Engineer: An exposed phenylalanine, in a loop that also carries an arginine and a second phenylalanine, marks this site on a Myxococcota cell surface protein.

The target sequence is: MSTLRFPAWLSGVGLATLMSLTACGGDDASGEPGPGDDGQRDAGPPPAAASNPFADRVVSFQPGASAGFGQDLFPGVVLGPPRGEGSSAGSLDVLSLGKQGVIVLEFTDIAVVDGPGVDLLVFENAFTRFPETGVVAVSDDGVTWSEFPCDATNRPGGFPGCAGVKPVFSHPDNGISPTDPTVAGGDGFDLATLGVSRARFVRIRDSGANGYSGTSGGFDLDAVAVVNGVSLGSTP

The starting minibinder, of 78 residues, is: QLPLSPEEKRLIEEHRREMKPVSAAIDQVQQRLDADPDDEEDLEEYAELAQLREAMAETFWIRRRAIRRKHREELRRQ

The two are predicted to dock like this:
Amino acid sequence: MSTLRFPAWLSGVGLATLMSLTACGGDDASGEPGPGDDGQRDAGPPPAAASNPFADRVVSFQPGASAGFGQDLFPGVVLGPPRGEGSSAGSLDVLSLGKQGVIVLEFTDIAVVDGPGVDLLVFENAFTRFPETGVVAVSDDGVTWSEFPCDATNRPGGFPGCAGVKPVFSHPDNGISPTDPTVAGGDGFDLATLGVSRARFVRIRDSGANGYSGTSGGFDLDAVAVVNGVSLGSTP
Amino acid sequence: QLPLSPEEKRLIEEHRREMKPVSAAIDQVQQRLDADPDDEEDLEEYAELAQLREAMAETFWIRRRAIRRKHREELRRQ
Repeated sequence: MSTLRFPAWLSGVGLATLMSLTACGGDDASGEPGPGDDGQRDAGPPPAAASNPFADRVVSFQPGASAGFGQDLFPGVVLGPPRGEGSSAGSLDVLSLGKQGVIVLEFTDIAVVDGPGVDLLVFENAFTRFPETGVVAVSDDGVTWSEFPCDATNRPGGFPGCAGVKPVFSHPDNGISPTDPTVAGGDGFDLATLGVSRARFVRIRDSGANGYSGTSGGFDLDAVAVVNGVSLGSTP
Repeated sequence: QLPLSPEEKRLIEEHRREMKPVSAAIDQVQQRLDADPDDEEDLEEYAELAQLREAMAETFWIRRRAIRRKHREELRRQ
């Protein structure tokens, strides 16, 4: 149900035209699936992907002030693929960490390894001019941590080393690969910069330098993904 | 985990529909700021749009939580 009231900030935009466009939206009809099979001739379920590049469990979560958003969806909200809404809309399935809140995630079927370029993506669908930054650390044993430097007060420098700076484009519904750092969005982290060869855990801490109001304050975690990985249990 | 109910799906669709014009306005202001990053009127408009987006997100989450609570209660009564 659309409201008929218009805030003053929309007076120059022609809001009535935008409302008409939404009423005429028939363009979201998906293409027809063919009348044929999608592989269902075999009675068994399709094989699970050989590896799941996303976090498998939350080891711990300690929310900070102004957290709350997404907690009813916890823990699944931060597991699995990102659900990005692009550069100009907020993501719907995120977990607010709150001020200096901390979350620790575990990969149980694939580990992050030091490969070419970006090895790990952290997805927080940043609002382009108001990023909410997070500090990323990695660990192979959940005890010894290596932390990426994050300059959370350096807006002119683009908050180097922080998560939560770039918007998220990858979504299960749009086919953008969540493990391709050239298209997925999010913030990339290269283990080589820490001298780390492998990680099974990721820790994200709200930087403490963000906006904190309501229940969606601070870093809003969508997902993490392995870009360069090895199956856990692989024999060397 | 709780599967999406029809009511929850309708809320998500409604939110996306209402967000579309706001996102378009943000995109337009961002394009102007890309060309002139220090324009004070555009920076103010961007901040106002950001505040609107945050308010819509808060409202969406409050409504989603209420729908999900009702759905869980209905399933418990089965």

Analyst: That residue is the target's Phe127, and both binder helices touch it. Every structure and binding outcome here comes from computation, not measurement.

Engineer: How does Arg64Lys, in the binder's second helix, alter predicted recognition of the target?

Analyst: Recognition worsens sharply. Arg64 rests against target Leu73 and forms a salt bridge with Asp93, whereas the lysine design has no reliable placement. Lysine keeps the charge, so arginine's reach or broad hydrogen-bonding tip probably matters.

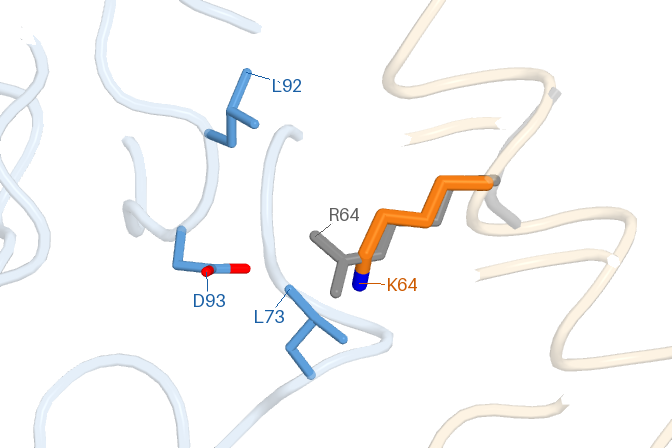
Arg64Lys near target Leu73, Leu92 and Asp93, with the old side chain gray, the new one orange and target residues blue. In every panel, a dashed line is a polar contact in that particular model; the text follows the consensus of the predictions, so the two can differ.

Engineer: Is Arg53Tyr, in the same helix, expected to enhance or reduce affinity?

Analyst: It is expected to reduce it greatly. Arg53 lies against target Ala89 and Phe127. The tyrosine design finds no dependable pose, perhaps because a rigid ring fits poorly between those loops.

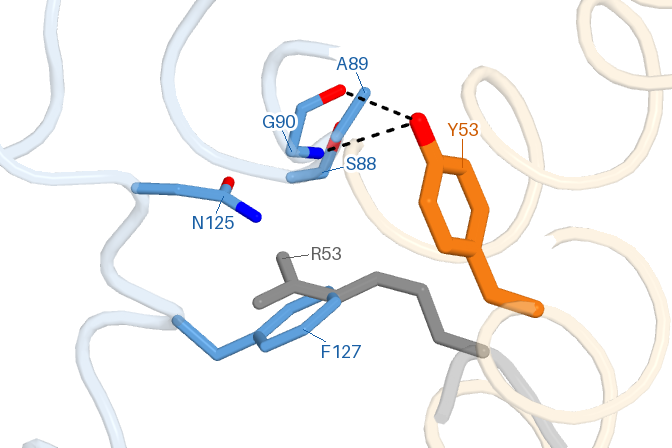
Arg53Tyr beside target Ala89, Gly90 and Phe127.

Engineer: Does Ile26Tyr, in the first helix, outperform the parent sequence at binding?

Analyst: No, it is predicted to underperform badly. Ile26 nestles against target Ser88 and Phe127, and tyrosine leaves the pose uncertain. The space may suit only a compact hydrophobic group.

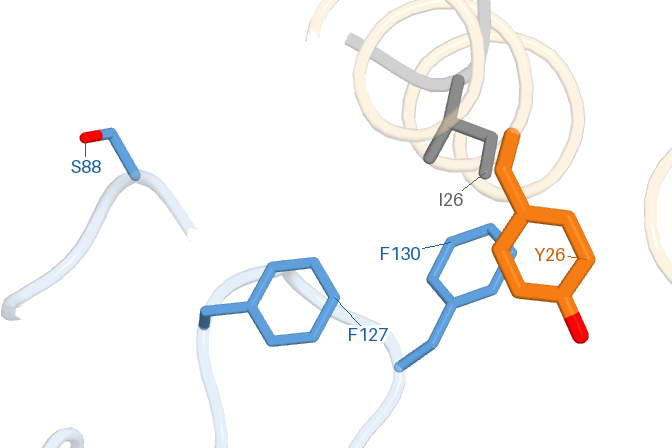
Ile26Tyr with target Ser88, Phe127 and Phe130.

Engineer: With Arg65Thr and Arg68Trp, is the design a stronger binder or a weaker one?

Analyst: A much weaker one in the prediction, with no convincing pose. Arg65 only grazes target Asp72, but Arg68 pairs with its charge and touches Leu73. Losing that salt bridge is a plausible cause, though the substitutions are not separated.

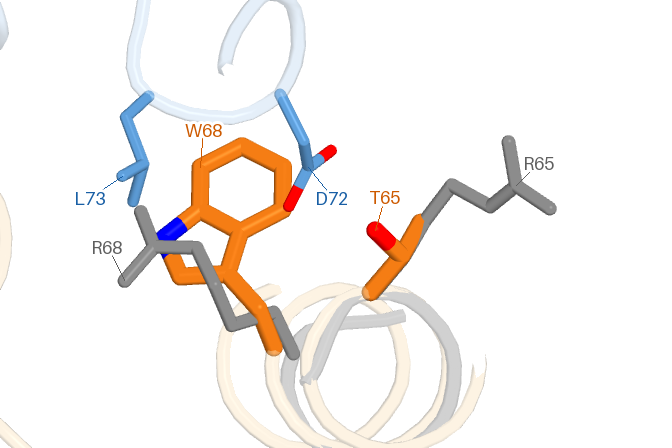
Arg68Trp and Arg65Thr near target Asp72 and Leu73.

Engineer: How would binding shift with Glu18Asp, Arg53Asn, Glu58Asp and Trp61Asp?

Analyst: It would probably strengthen, and this design becomes the parent sequence. Glu58 hydrogen-bonds to target Thr215; in a shifted pose, the shorter Asp58 bonds to both Thr215 and Ser216 and touches Gly214. Carboxylates suit such hydroxyl-bearing loops. Asp61 keeps only Phe69 of the target's Gly68–Gly70 stretch that tryptophan covers, Asn53 just brushes Phe127, and position 18 makes no lasting contact either way. No single substitution can take the credit.

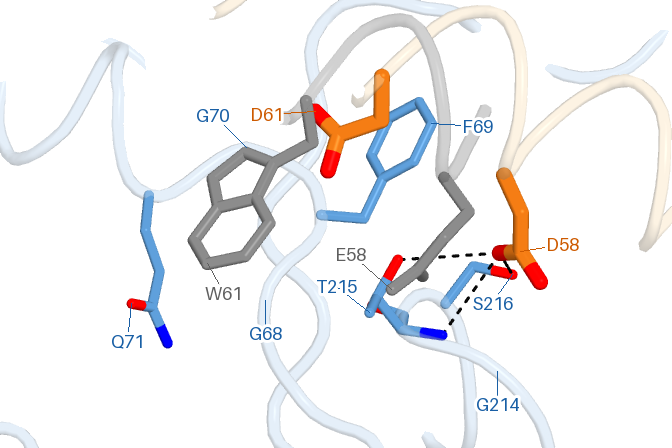
Trp61Asp and Glu58Asp with target Gly68 to Gln71 and Gly214 to Ser216.

Engineer: What do Glu13Ile, Lys20Ser, Asn53Ile and Arg68Lys do to recognition?

Analyst: Predicted recognition deteriorates severely, leaving no trustworthy pose. Glu13 and Lys20 have no stable target partners and Asn53 has little contact, so suspicion falls on Arg68, whose grip on target Asp72 lysine may not reproduce. The others could still contribute.

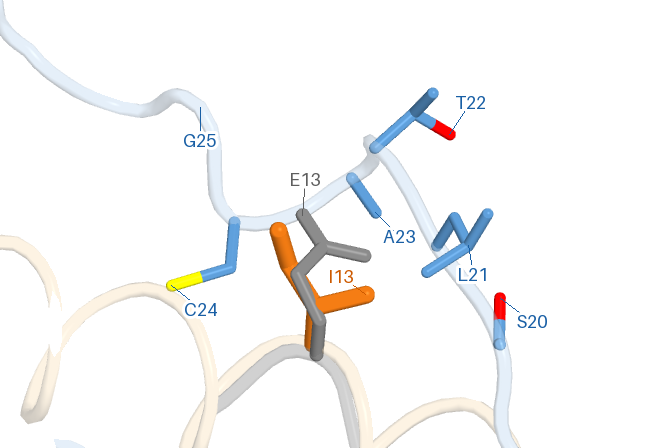
Glu13Ile with target residues Ser20 to Gly25.

Engineer: Should we expect Gln30Asp, in the first helix, to raise or lower affinity?

Analyst: To raise it. Gln30 touches target Thr128 and Arg129 and bonds to the latter's backbone. Asp30 forms a salt bridge with Arg129, and this charge pairing likely explains the gain. As the pose adjusts, binder Ala50 also meets Phe127. The parent sequence now includes Asp30.

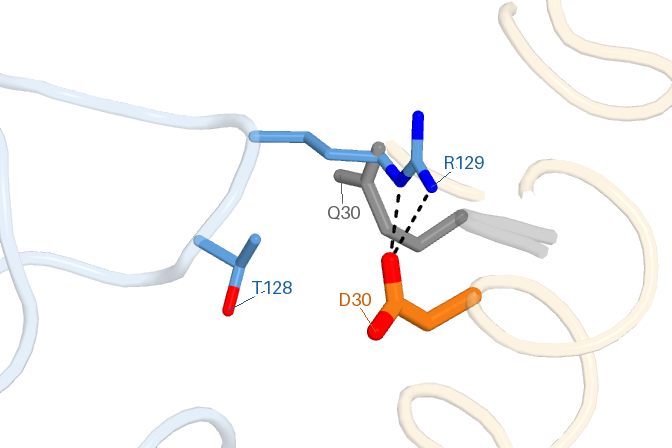
Gln30Asp beside target Thr128 and Arg129.

Engineer: Does a design with Ala47Leu, Arg64Phe, Arg69Pro and Glu73Arg outdo the parent sequence?

Analyst: No, its modelled binding falls far short, and its placement is unresolved. Phenylalanine cannot make the hydrogen bond Arg64 now gives the backbone of target Leu92, and proline may disrupt the second helix. Ala47 only skims target Phe130, while Arg69 and Glu73 have no steady partners. The blame cannot be divided.

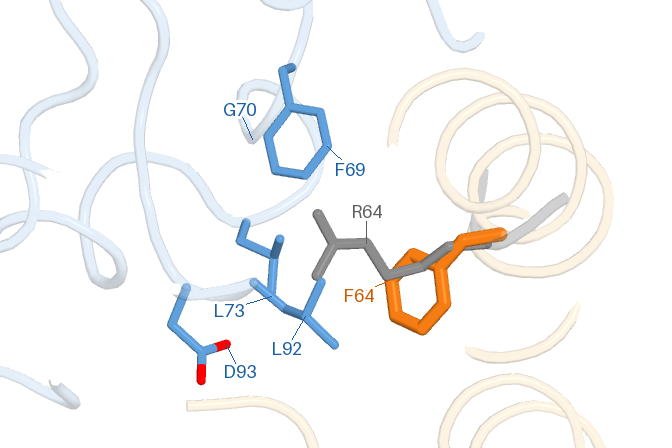
Arg64Phe among target Phe69, Leu73, Leu92 and Asp93.

Engineer: Do Ser23Gln, Ala47Leu, Arg64Lys and Arg68Met make a stronger or weaker binder?

Analyst: A far weaker one, the model suggests. Gln23 touches target Ala89 instead of bonding to Ser88. Lys64 leaves Leu73 and Leu92 to pair with Asp72, while neutral Met68 loses that salt bridge. Leu47 gains contact with target Phe130 and Tyr212, apparently too little to offset the lost polar anchors.

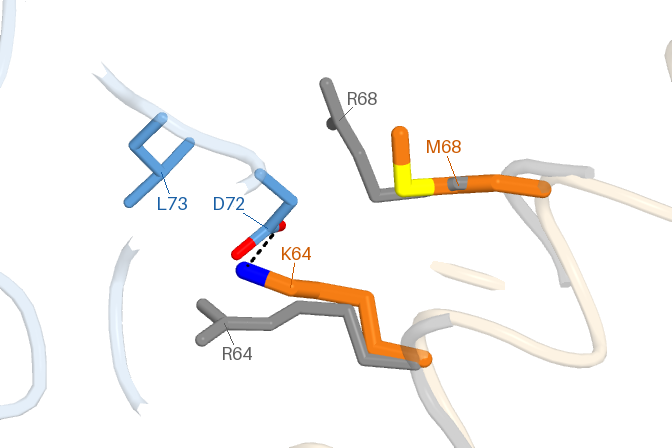
Arg64Lys and Arg68Met near target Asp72 and Leu73.

Engineer: Which way would binding move if the binder took on Asp61Gln?

Analyst: It would likely weaken. Asp61 touches target Phe69 and bonds to Thr215. The longer glutamine keeps Phe69 but bonds to Gly68 and Asp72 instead. The pose moves and binder Arg72 loses its salt bridge to target Asp72, so the new bonds may come at the expense of better ones.

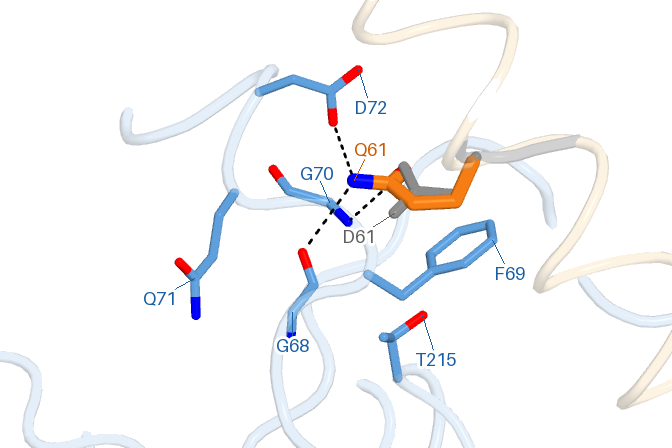
Asp61Gln with target Gly68, Phe69, Asp72 and Thr215.

Engineer: How do Arg16Pro, Arg64Met, Arg72Asn and Arg76Ile affect recognition?

Analyst: Recognition is predicted to suffer greatly. None of the new residues holds a target contact. Gone are Arg16's salt bridge with target Glu85, Arg72's with Asp72, and Arg64's hold on Leu73 and Leu92; Arg76 has no such contact to lose. Stripping positive charge opposite acidic residues probably hurts, and proline may also distort the first helix.

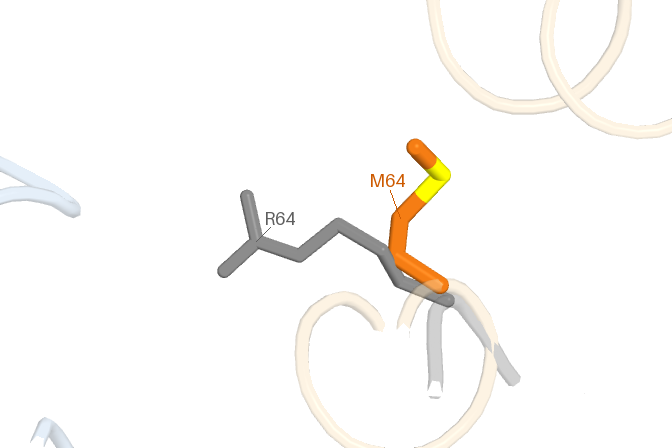
Arg64Met, with no target residue close enough to draw.

Engineer: Are Asp30Glu and Arg69Ala together expected to enhance or reduce affinity?

Analyst: They are expected to reduce it. Glu30 only brushes target Thr128 and Arg129, without aspartate's salt bridge. Position 69 has no steady contact in either form, so the likelier cause is glutamate's extra carbon misplacing the charge.

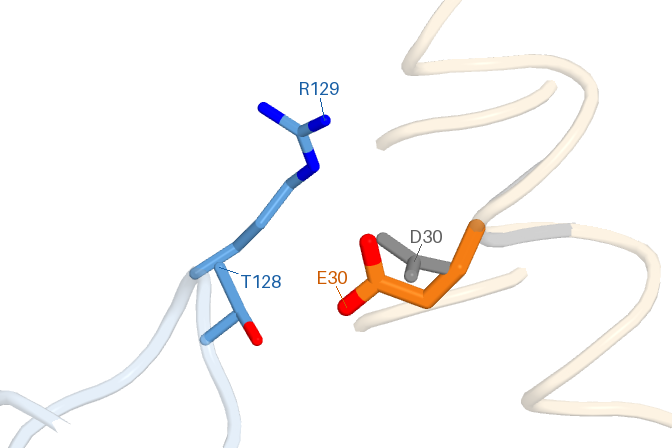
Asp30Glu beside target Thr128 and Arg129.

Engineer: Does Met19Ala, in the first helix, outperform the parent sequence?

Analyst: Yes, it is predicted to, and it is carried forward. Met19 scarcely reaches target Ala89, and alanine has no lasting contact. Elsewhere, binder Ile26 settles against target Phe127, and Ala47 and Gln51 against Phe130. Removing bulk may let the helices seat better, though the local contacts do not explain the gain.

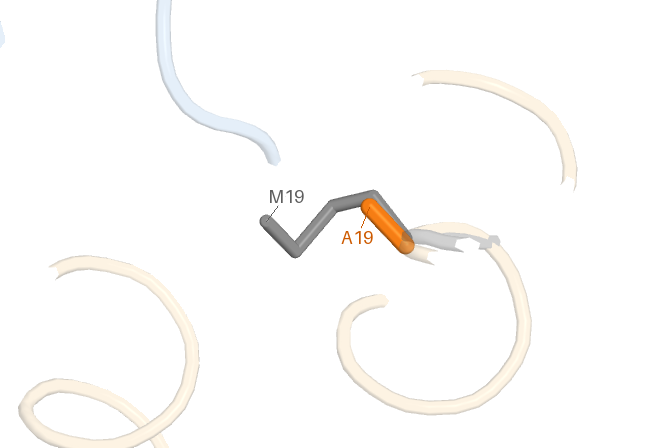
Met19Ala, with no target residue near enough to show.

Engineer: Is the binder stronger or weaker with Glu54Tyr and Ala57Met, both in the second helix?

Analyst: Stronger, by prediction, and both join the parent sequence. Glu54 sits close to the like charges of target Glu132 and Asp220. Tyr54 removes that likely repulsion, lies against Phe127, Phe130 and Tyr212, and hydrogen-bonds to Glu132. Met57 keeps alanine's contact with target Phe69 and extends to Gly90. Tyrosine's contacts change more, but either substitution could contribute.

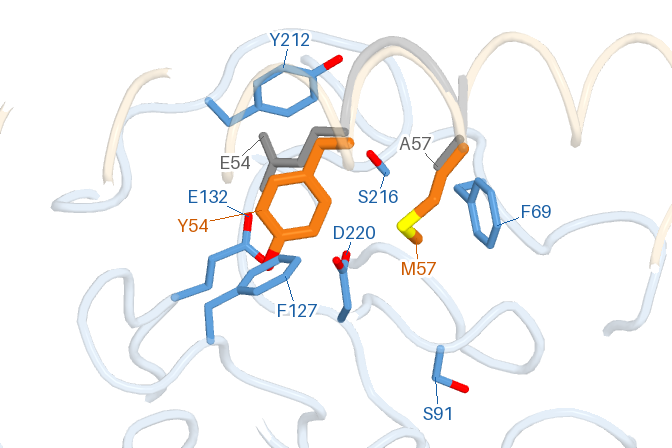
Glu54Tyr and Ala57Met with target Phe69, Phe127, Glu132, Tyr212 and Asp220.

Engineer: How would binding respond to Tyr54Val, Asp58Ser, Asp61His and Arg72Tyr?

Analyst: It would likely weaken a great deal. Val54 loses most of the aromatic contact, and Ser58 keeps none of aspartate's bonds to target Tyr212, Thr215 and Ser216. His61 still touches Phe69 but drops a bond to Gly70, and Tyr72 loses the salt bridge with target Asp72. These losses probably add up.

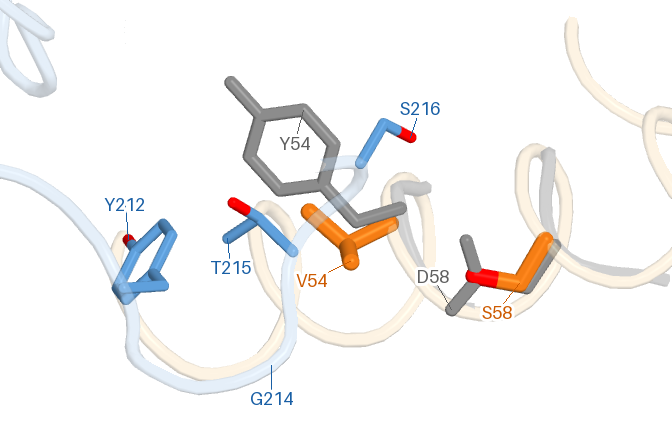
Tyr54Val and Asp58Ser near target Tyr212, Gly214, Thr215 and Ser216.

Engineer: What happens to recognition with Ile26Asp, Ala50Lys, Asp58Phe and Arg72Trp?

Analyst: Computed recognition is much poorer, and no credible pose emerges. Charges replace Ile26 and Ala50, which both rest on target Phe127. Rings replace Asp58, with its hydrogen-bond network, and Arg72, with its salt bridge. Any of these mismatches could be responsible.

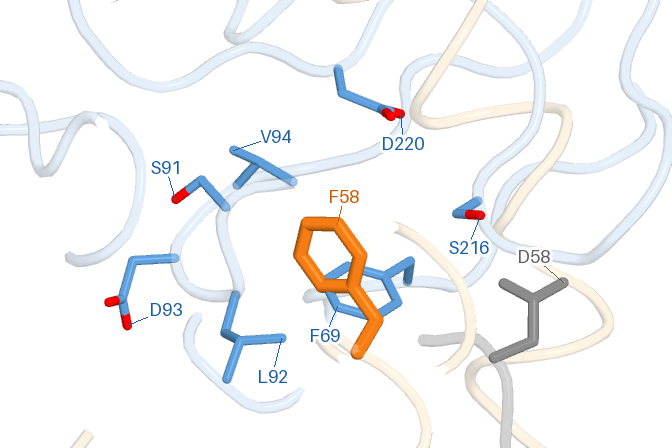
Asp58Phe near target Phe69, Ser91, Ser216 and Asp220.

Engineer: Which design comes out best overall?

Analyst: The one carrying Glu18Asp, Met19Ala, Gln30Asp, Arg53Asn, Glu54Tyr, Ala57Met, Glu58Asp and Trp61Asp. It is predicted to bind far better than the start, with a confidently modelled interface.

Its sequence is: QLPLSPEEKRLIEEHRRDAKPVSAAIDQVDQRLDADPDDEEDLEEYAELAQLNYAMMDTFDIRRRAIRRKHREELRRQ

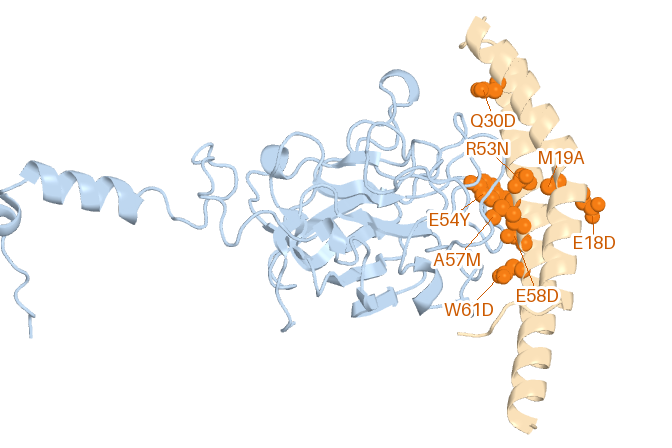
The final complex, with the target pale blue, the binder pale orange and side chains that differ from the start as orange spheres.

Engineer: So what does this target want from a binder?

Analyst: The predictions favor uncharged side chains around target Phe127 and Phe130: compact Ile26 and Ala50, with aromatic Tyr46 and Tyr54. They favor aspartates at binder position 30 for target Arg129, at 58 for the Tyr212–Ser216 loop, and at 61 beside Phe69 and Gly70. The best design also has a small residue at 19, Ser23 bonding to target Ser88 and Met57 covering Phe69. Arginines complete the interface, with binder position 16 facing target Glu85, 64 facing Leu73 and Leu92, and 68 and 72 facing Asp72.

They disfavor tyrosine at 26 or 53, lysine at 64 and glutamine at 61. With less certainty, since these changes come in groups, they argue against glutamate at 30 or 54, replacing Arg68, and proline within either helix.